Fitting a helical minibinder to a Knr4/Smi1-like protein

The target is a Knr4/Smi1-like domain-containing protein from Bacteroidota, possibly one domain of the full chain. Every complex described here is a computer model, and every outcome is a prediction rather than a measurement.

Target sequence: MHYFEKAKKIIEKYRTLGEQKLNDGTVLIGKAPHVAPHAWLNKLFPVLNLSQIKSIEQTIGAKIPEDYRDFLLNYSNGLKVFIDTLSLDGLRLKSGRTLESAWQPYSIFTPNVEERIEGALSQHFFIGGYSWDGSLLYIDRTTNKVHRCNKNSIKPLNSWNNFQDMLIMELERLDLLFDDNGVEKDKNKPTTP

Starting binder, 63 residues: VIKELMSEDSRKAWRTLEGAIALKNVFKSELKYNPSLSLRDRQAIRDVVIFLEYWISELEAAQ

Here is the predicted structure of the unmutated complex.
């Protein structure tokens, strides 16, 4: 099974709790009234085109690693799952103060340009993170591995062989932490690996 | 950061107009007075304030 089909099974599991497709192609999955009115568990965003990929790379001053570039082009402009327990970064395309502007990925520029960890090397490309402690995910392009790190240090806390393995394994792990209604089984337990 | 600013009781409080306004003000105060917030956390809090402004508008219209 293609890795994103496995990922989609977990993300789309909550369709029975509701699904809404916005005009721009954003997909909201699983109403979460236990969190807030209008809260959604999982969010997929419309894919980027090649021009937008080039714009990101020009701004960062580095190429997006192939595995993540393919994700942005073919599957989603970032990701937010279990509210934002795990998020993958993308291009923010919406401005203003409308409700729809709150349904966007976190900016890929924040960890790669604006708040890049001191000590990050040129091979380190940041792709997302965890809401529990603000820890970050990056790809090391010399090894193609994904690492989790603290928000203040590039030192790996967790590692995966590639982006596909990280996404599947983390979605599978997180799926065990939430019930069929998307409610955390233990609100006091860290949601990081 | 959002989970740290929201307790279980705070989440229930925003079901009312008064509670939603109070919660919005807590988040706006964090943006204004907490210089150690990361830009990612600031972005998350701004998004929550947008949700609360929309929700407050709905509660006002329902009165």
């Amino acid at each position: 099974m293609h890795y994103f089909e496995k990922a989609k099974k977990i993300i789309e599991k909550y369709r029975t709790l509701g699904e809404q497709k916005l005009n721009d192609g954003t997909v909201l999955i699983g109403k979460a009234p236990h969190v807030a009115p209008h809260a959604w568990l999982n969010k997929l965003f419309p894919v980027l085109n090649l021009s937008q990929i080039k714009s990101i790379e020009q701004t960062i001053g580095a190429k997006i690693p192939e595995d993540y570039r393919d994700f942005l082009l073919n599957y989603s402009n970032g990701l937010k799952v279990f509210i934002d327990t795990l998020s993958l970064d993308g291009l923010r395309l919406k401005s203003g103060r409308t409700l729809e502007s709150a349904w966007q990925p976190y900016s890929i520029f924040t960890p790669n340009v604006e708040e890049r960890i001191e000590g990050a090397l040129s091979q380190h490309f940041f792709i997302g993170g965890y809401s529990w402690d603000g820890s970050l995910l990056y790809i090391d392009r010399t090894t193609n591995k994904v690492h989790r790190c603290n928000k203040n240090s590039i030192k790996p806390l967790n590692s995966w062989n590639n982006f596909q393995d990280m996404l599947i394994m983390e979605l599978e792990r997180l799926d065990l932490l939430f019930d069929d209604n998307g409610v955390e089984k233990d609100k006091n337990k860290p949601t990081t690996p | 950061v959002i989970k740290e600013l929201m307790s279980e009781d705070s989440r229930k409080a925003w079901r009312t107009l008064e509670g939603a306004i109070a919660l919005k003000n807590v988040f706006k105060s964090e943006l204004k007075y907490n210089p150690s917030l990361s830009l990612r956390d600031r972005q998350a809090i701004r998004d929550v304030v947008i949700f609360l402004e929309y929700w407050i508008s709905e509660l006002e219209a329902a009165q």

The binder lays its fourth helix along the target. At one end, L39 rests against target T110, E114 and E115, while R40, Q43 and A44 gather around target Y106. Further along, D47 and E53 form salt bridges with target R92 and R97, and I50, F51 and Y54 cover the patch around target L99, A102 and W103. Binder W14 and W55 meet the target loop at P37, and E58 hydrogen-bonds to its H38. From the first two helices, K3 and E8 pair with target E184 and K187.

Problem: What do Q43E and D47S do to the starting design?

Solution: The predicted effect is positive. The salt bridge to target R92 moves from position 47 to E43, which keeps the glutamine's packing and its hydrogen bond to the target S107 backbone. S47 bonds to the backbone of target A102. The pair plausibly helps by adding a polar contact while still giving R92 an acidic partner, and it becomes the running best.

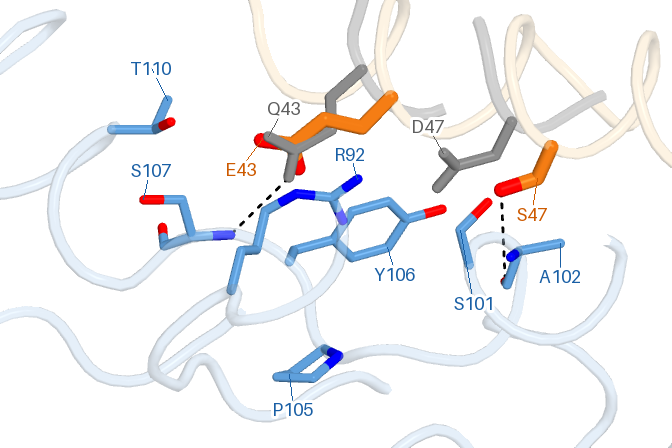
Q43E and D47S near target R92, A102, Y106 and S107, with old side chains gray, new ones orange and target residues blue. Only one of the repeated predictions is pictured each time, with dashes for its possible hydrogen bonds; the text goes by what most predictions agree on, which may be fewer bonds.

Problem: How does the design fare with W14I and R40A?

Solution: It is a far poorer predicted binder, with no reliable placement on the target. W14 had covered target P37, and R40 had hydrogen-bonded to target S87 while lying against Y106. Both replacements are smaller, so lost reach at either site could be responsible.

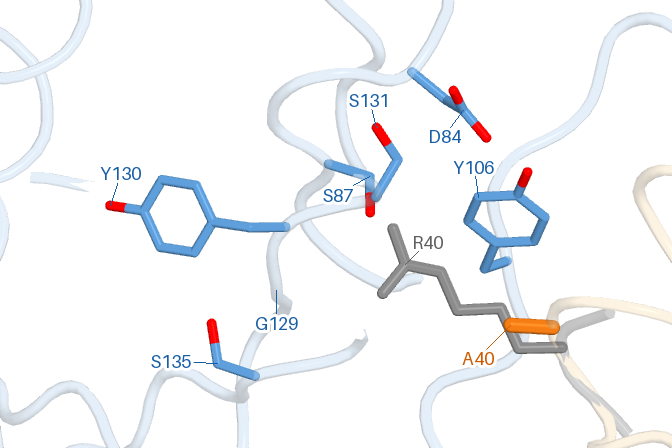
R40A overlaid on the earlier design's pose, near target S87 and Y106.

Problem: What if L39V comes with R40V?

Solution: This is predicted to be severely damaging, and the binder again finds no dependable position. Valine is shorter than the leucine that met target T110, E114 and E115, and cannot make arginine's bond to S87. Adjacent beta-branched residues may also weaken the helix.

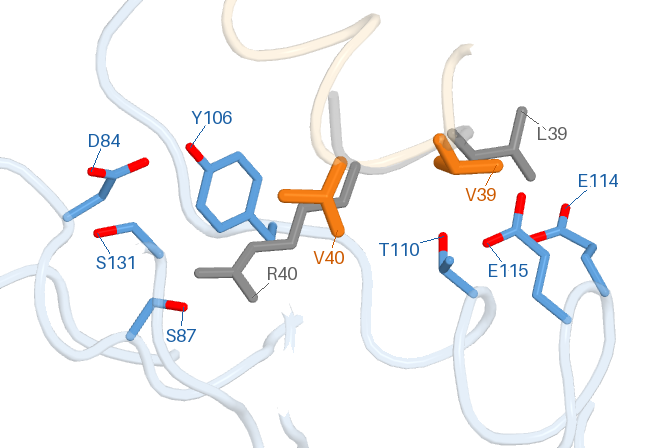
L39V and R40V overlaid on the earlier design's pose, near target S87, Y106, T110 and E115.

Problem: Midway along the fourth helix, what comes of S47V and I50H?

Solution: The predicted effect is negative. H50 gains hydrogen bonds to target S101 and the T98 backbone, but V47 loses serine's bond to A102 and only grazes the target. Binder L39 also gives up its contacts with E114 and E115, suggesting that the helix shifts. The running best stays unchanged.

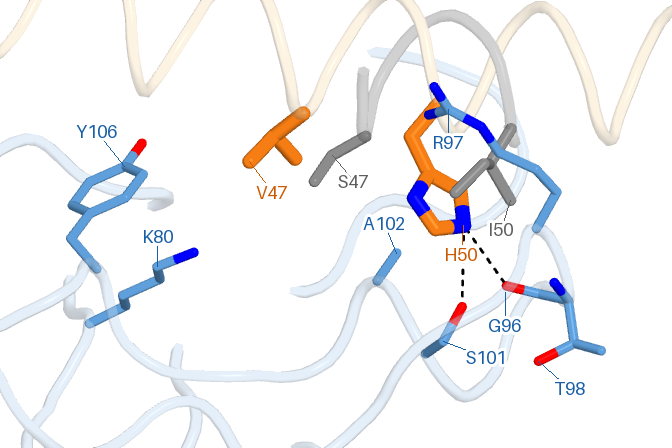
I50H and S47V near target R97, T98, S101 and A102.

Problem: What happens with L39M and R40K?

Solution: The pair is predicted to be strongly deleterious, leaving the docking uncertain. Methionine is still hydrophobic and lysine still positive, so those properties alone seem insufficient. Leucine's shape against target T110 may matter, or arginine's broad guanidinium group near S87 and Y106.

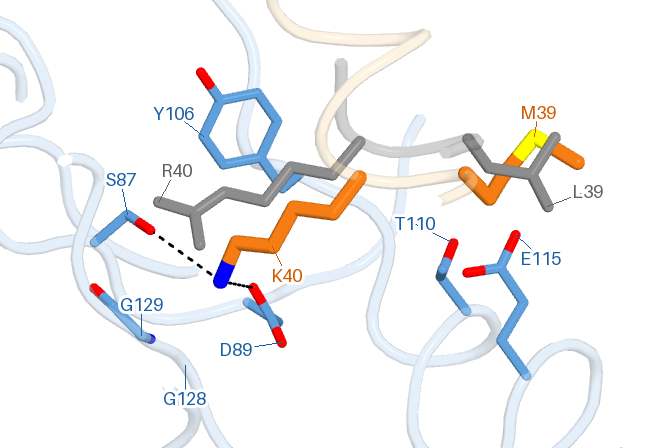
R40K and L39M near target S87, Y106, T110 and E115.

Problem: How do K3R and W55R affect the complex?

Solution: They are predicted to be advantageous. K3 only brushes target E184 in the running best, whereas R3 forms a salt bridge with it and lies against W132. Arginine suits a site offering both an acid and an aromatic ring. R55 continues to touch target P37, as the tryptophan did. Both carry forward, with their separate contributions unknown.

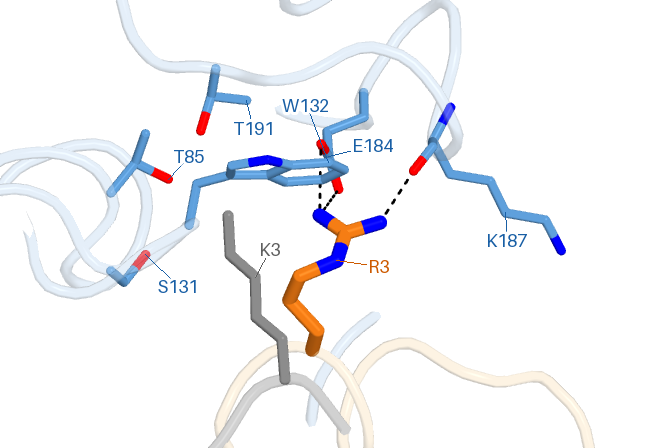
K3R near target W132, E184 and K187.

Problem: What is the effect of M6Y together with F51R?

Solution: The result is a better predicted binder. Y6 keeps methionine's contact with target V35 and trades E184 for A36 and I83, nonpolar neighbours suited to its ring. R51 loses phenylalanine's contact with target H38 but still lies against L99, A102 and W103, presumably using its long hydrocarbon stem. Binder I2 also reaches target S131. Both substitutions join the running best.

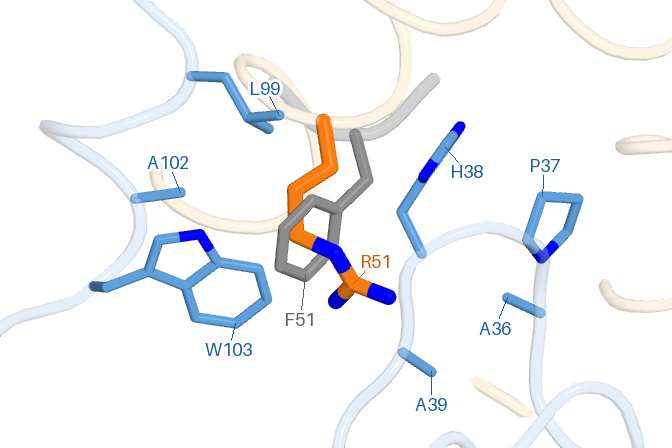
F51R near target H38, L99, A102 and W103.

Problem: Near the binder's C terminus, what do Y54L and R55L bring?

Solution: They give a poorer predicted binder and are dropped. The leucines keep the same partners, target H38 and L99 for position 54 and P37 for position 55. However, binder R51 leaves L99 and A102 for H38, and I50 loses S101. The cost may lie in this disturbance of their neighbours.

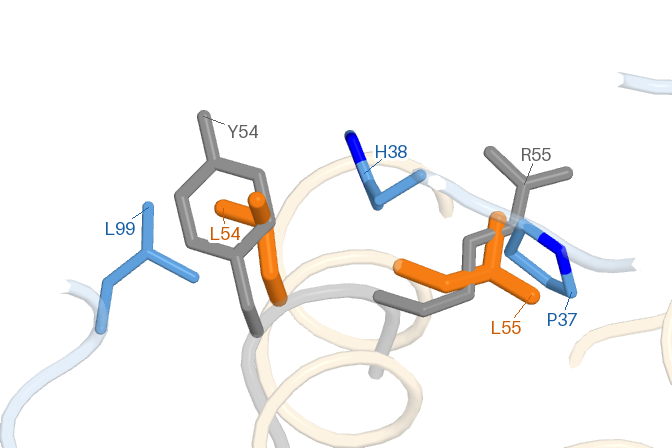
Y54L and R55L near target P37, H38 and L99.

Problem: How does the design respond to W14N and E58Y?

Solution: The predicted effect is strongly negative. N14 still touches target P37 and bonds to the P33 backbone, but loses tryptophan's cover of A36. Y58 makes no lasting contact where glutamate had hydrogen-bonded to target H38, and binder Y54 loses H38 too. Weakening the hold on this loop from two sides probably outweighs the new bond.

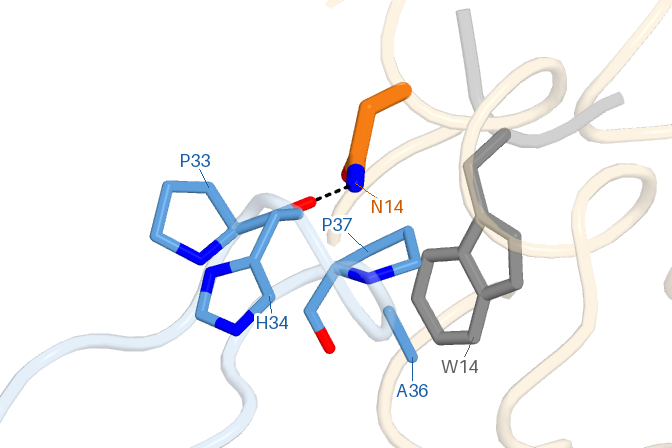
W14N near target P33, A36 and P37.

Problem: What follows from R11Y and R40M?

Solution: The variant is a much poorer predicted binder, without a trustworthy pose. R11 sat near the like charge of target K187, but it also touched V35 and bonded to the H34 backbone. Methionine cannot reproduce R40's bond to target S87. Suspicion falls on position 40 again, though it has not changed alone.

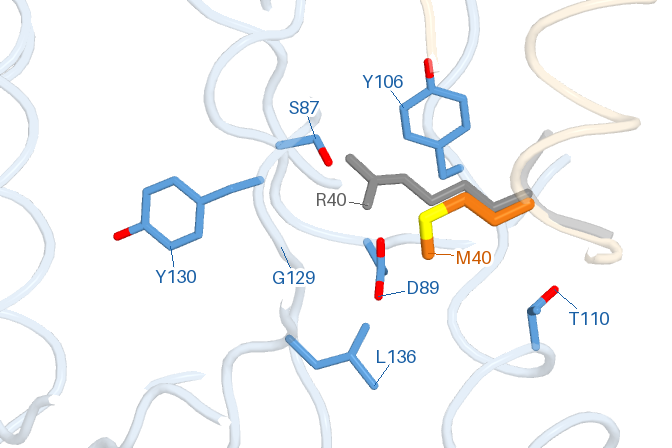
R40M near target S87 and Y106.

Problem: What happens when R3K and S47D restore two starting residues?

Solution: The pair is predicted to be neutral, so the running best stands. K3 loses arginine's contacts with target W132, E184 and K187. D47 trades serine's bond to A102 for a salt bridge with target R92, while binder E43 loses its own bridge to R92. The effects may be small, or they may cancel.

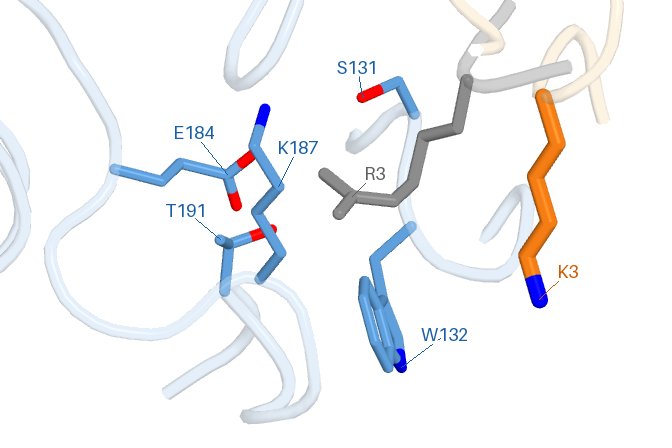
R3K near target W132, E184 and K187.

Problem: What does the combination of S10N, R15Y and S47D do?

Solution: It is predicted to be beneficial. Y15 reaches target P37, where arginine had no stable contact, and aromatic rings often stack well on proline. D47 pairs with target R92, and binder R51 gains a hydrogen bond to the P37 backbone. Position 10 has no persistent contact before or after. Y15 is a plausible contributor but is not isolated, and all three carry forward.

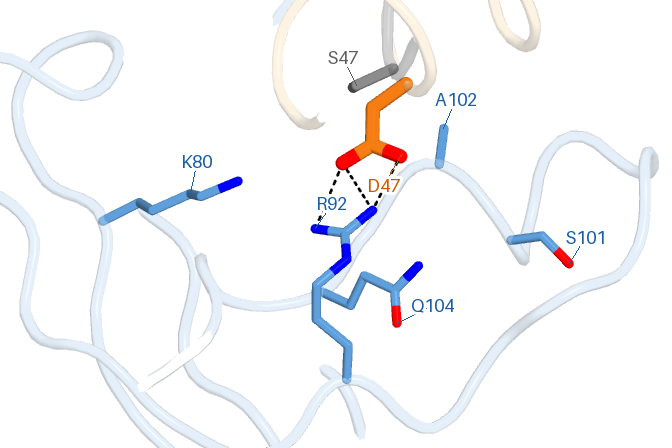
S47D near target R92 and A102.

Problem: How does the design fare with I2L and D47S?

Solution: These are predicted to be tolerated, with no clear gain, and are not kept. L2 touches target D84 and S131 just as isoleucine does. S47 again swaps the R92 salt bridge for a bond to the A102 backbone. With E43 nearby, either serine or aspartate appears workable.

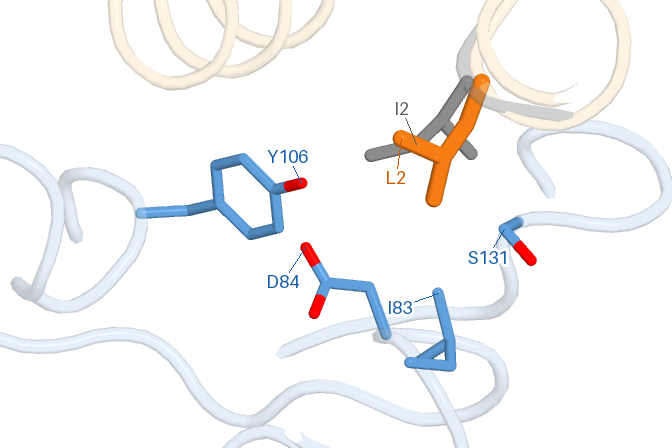
I2L near target D84 and S131.

Problem: What comes of pairing R40A with Y54F?

Solution: The predicted effect is negative, although the binder stays docked. A40 scarcely reaches target Y106, which arginine had packed against, and binder E43 loses Y106 as well. F54 retains tyrosine's contacts with target H38 and L99, while binder R51 loses its bond to the H38 backbone. Exposing Y106 is a likely cost, and the running best is retained.

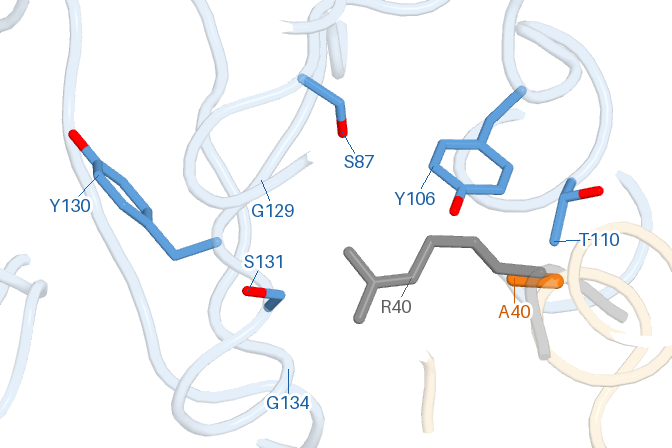
R40A near target S87, Y106 and T110.

Problem: What do R46W and Y54L change?

Solution: Together they are predicted to be neutral and are left behind. R46 sat near the positive charges of target R92 and R97, whereas W46 packs against R97. L54 keeps target H38 but loses L99, and binder R51 loses its bond to P37. Relief of repulsion may offset these losses.

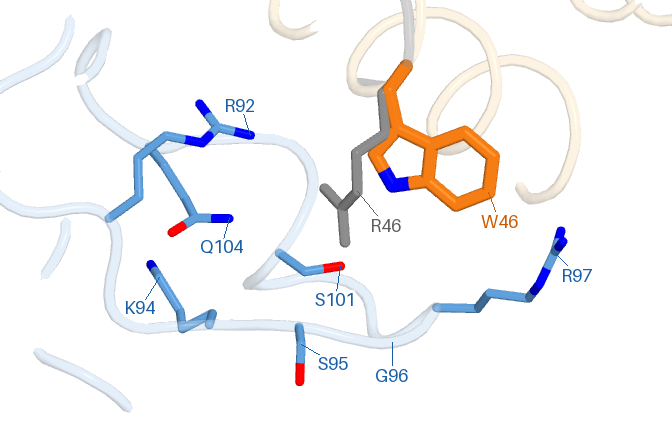
R46W near target R92 and R97.

Problem: What is the outcome of I2V, E43L and R51H?

Solution: The set is predicted to be deleterious and is not adopted. V2 keeps target D84 but loses S131. L43 preserves packing on R92 and Y106, yet cannot make glutamate's salt bridge or its bond to S107. H51 still bonds to the target P37 backbone but loses the bond to H38 and the packing on A102 and W103. Any of these losses could contribute.

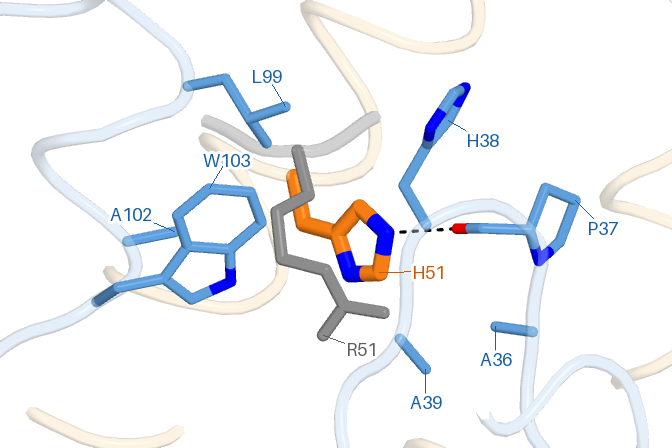
R51H near target P37, H38, A102 and W103.

The overall best comes from step 12. It carries K3R, M6Y, S10N, R15Y, Q43E, F51R and W55R, with position 47 back to aspartate. It is a far better predicted binder than the start, and its interface is modeled with confidence.

Final sequence: VIRELYSEDNRKAWYTLEGAIALKNVFKSELKYNPSLSLRDREAIRDVVIRLEYRISELEAAQ

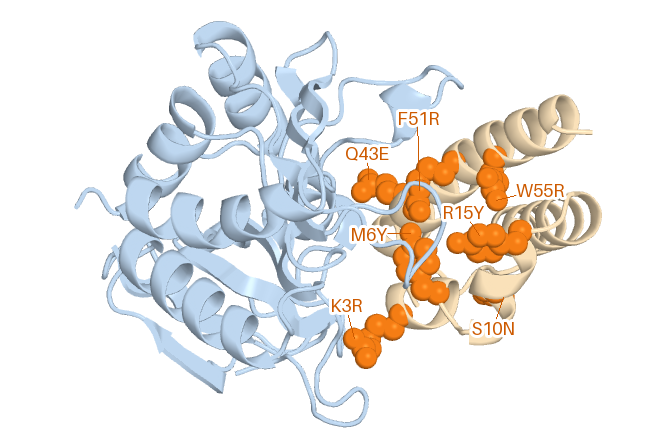
The whole final complex, with the target pale blue, the binder pale orange and side chains that differ from the start shown as orange spheres.

For this target, the predictions favor a fourth helix with leucine at 39 against target T110, E114 and E115, and arginine at 40 against Y106. Every variant replacing R40 fares worse, though always alongside another substitution. Target R92 and R97 suit acidic partners at binder positions 43 and 53, while position 47 accepts aspartate or serine. Around target L99, A102 and W103, the favored design has nonpolar I50, aromatic Y54 and a long R51 that also bonds to the backbone of target P37 and H38.

The predictions also favor covering the target loop from V35 to H38 with aromatic side chains at binder positions 6, 14 and 15, supported by R55 on P37 and E58 on H38. Arginine at 3 fits target W132 and E184, though its individual benefit is uncertain, and position 2 takes isoleucine or leucine. The combinations to avoid are those that replace R40, strip the polar contacts from positions 43 and 51, put valine at 47 with histidine at 50, or remove W14 and E58 together.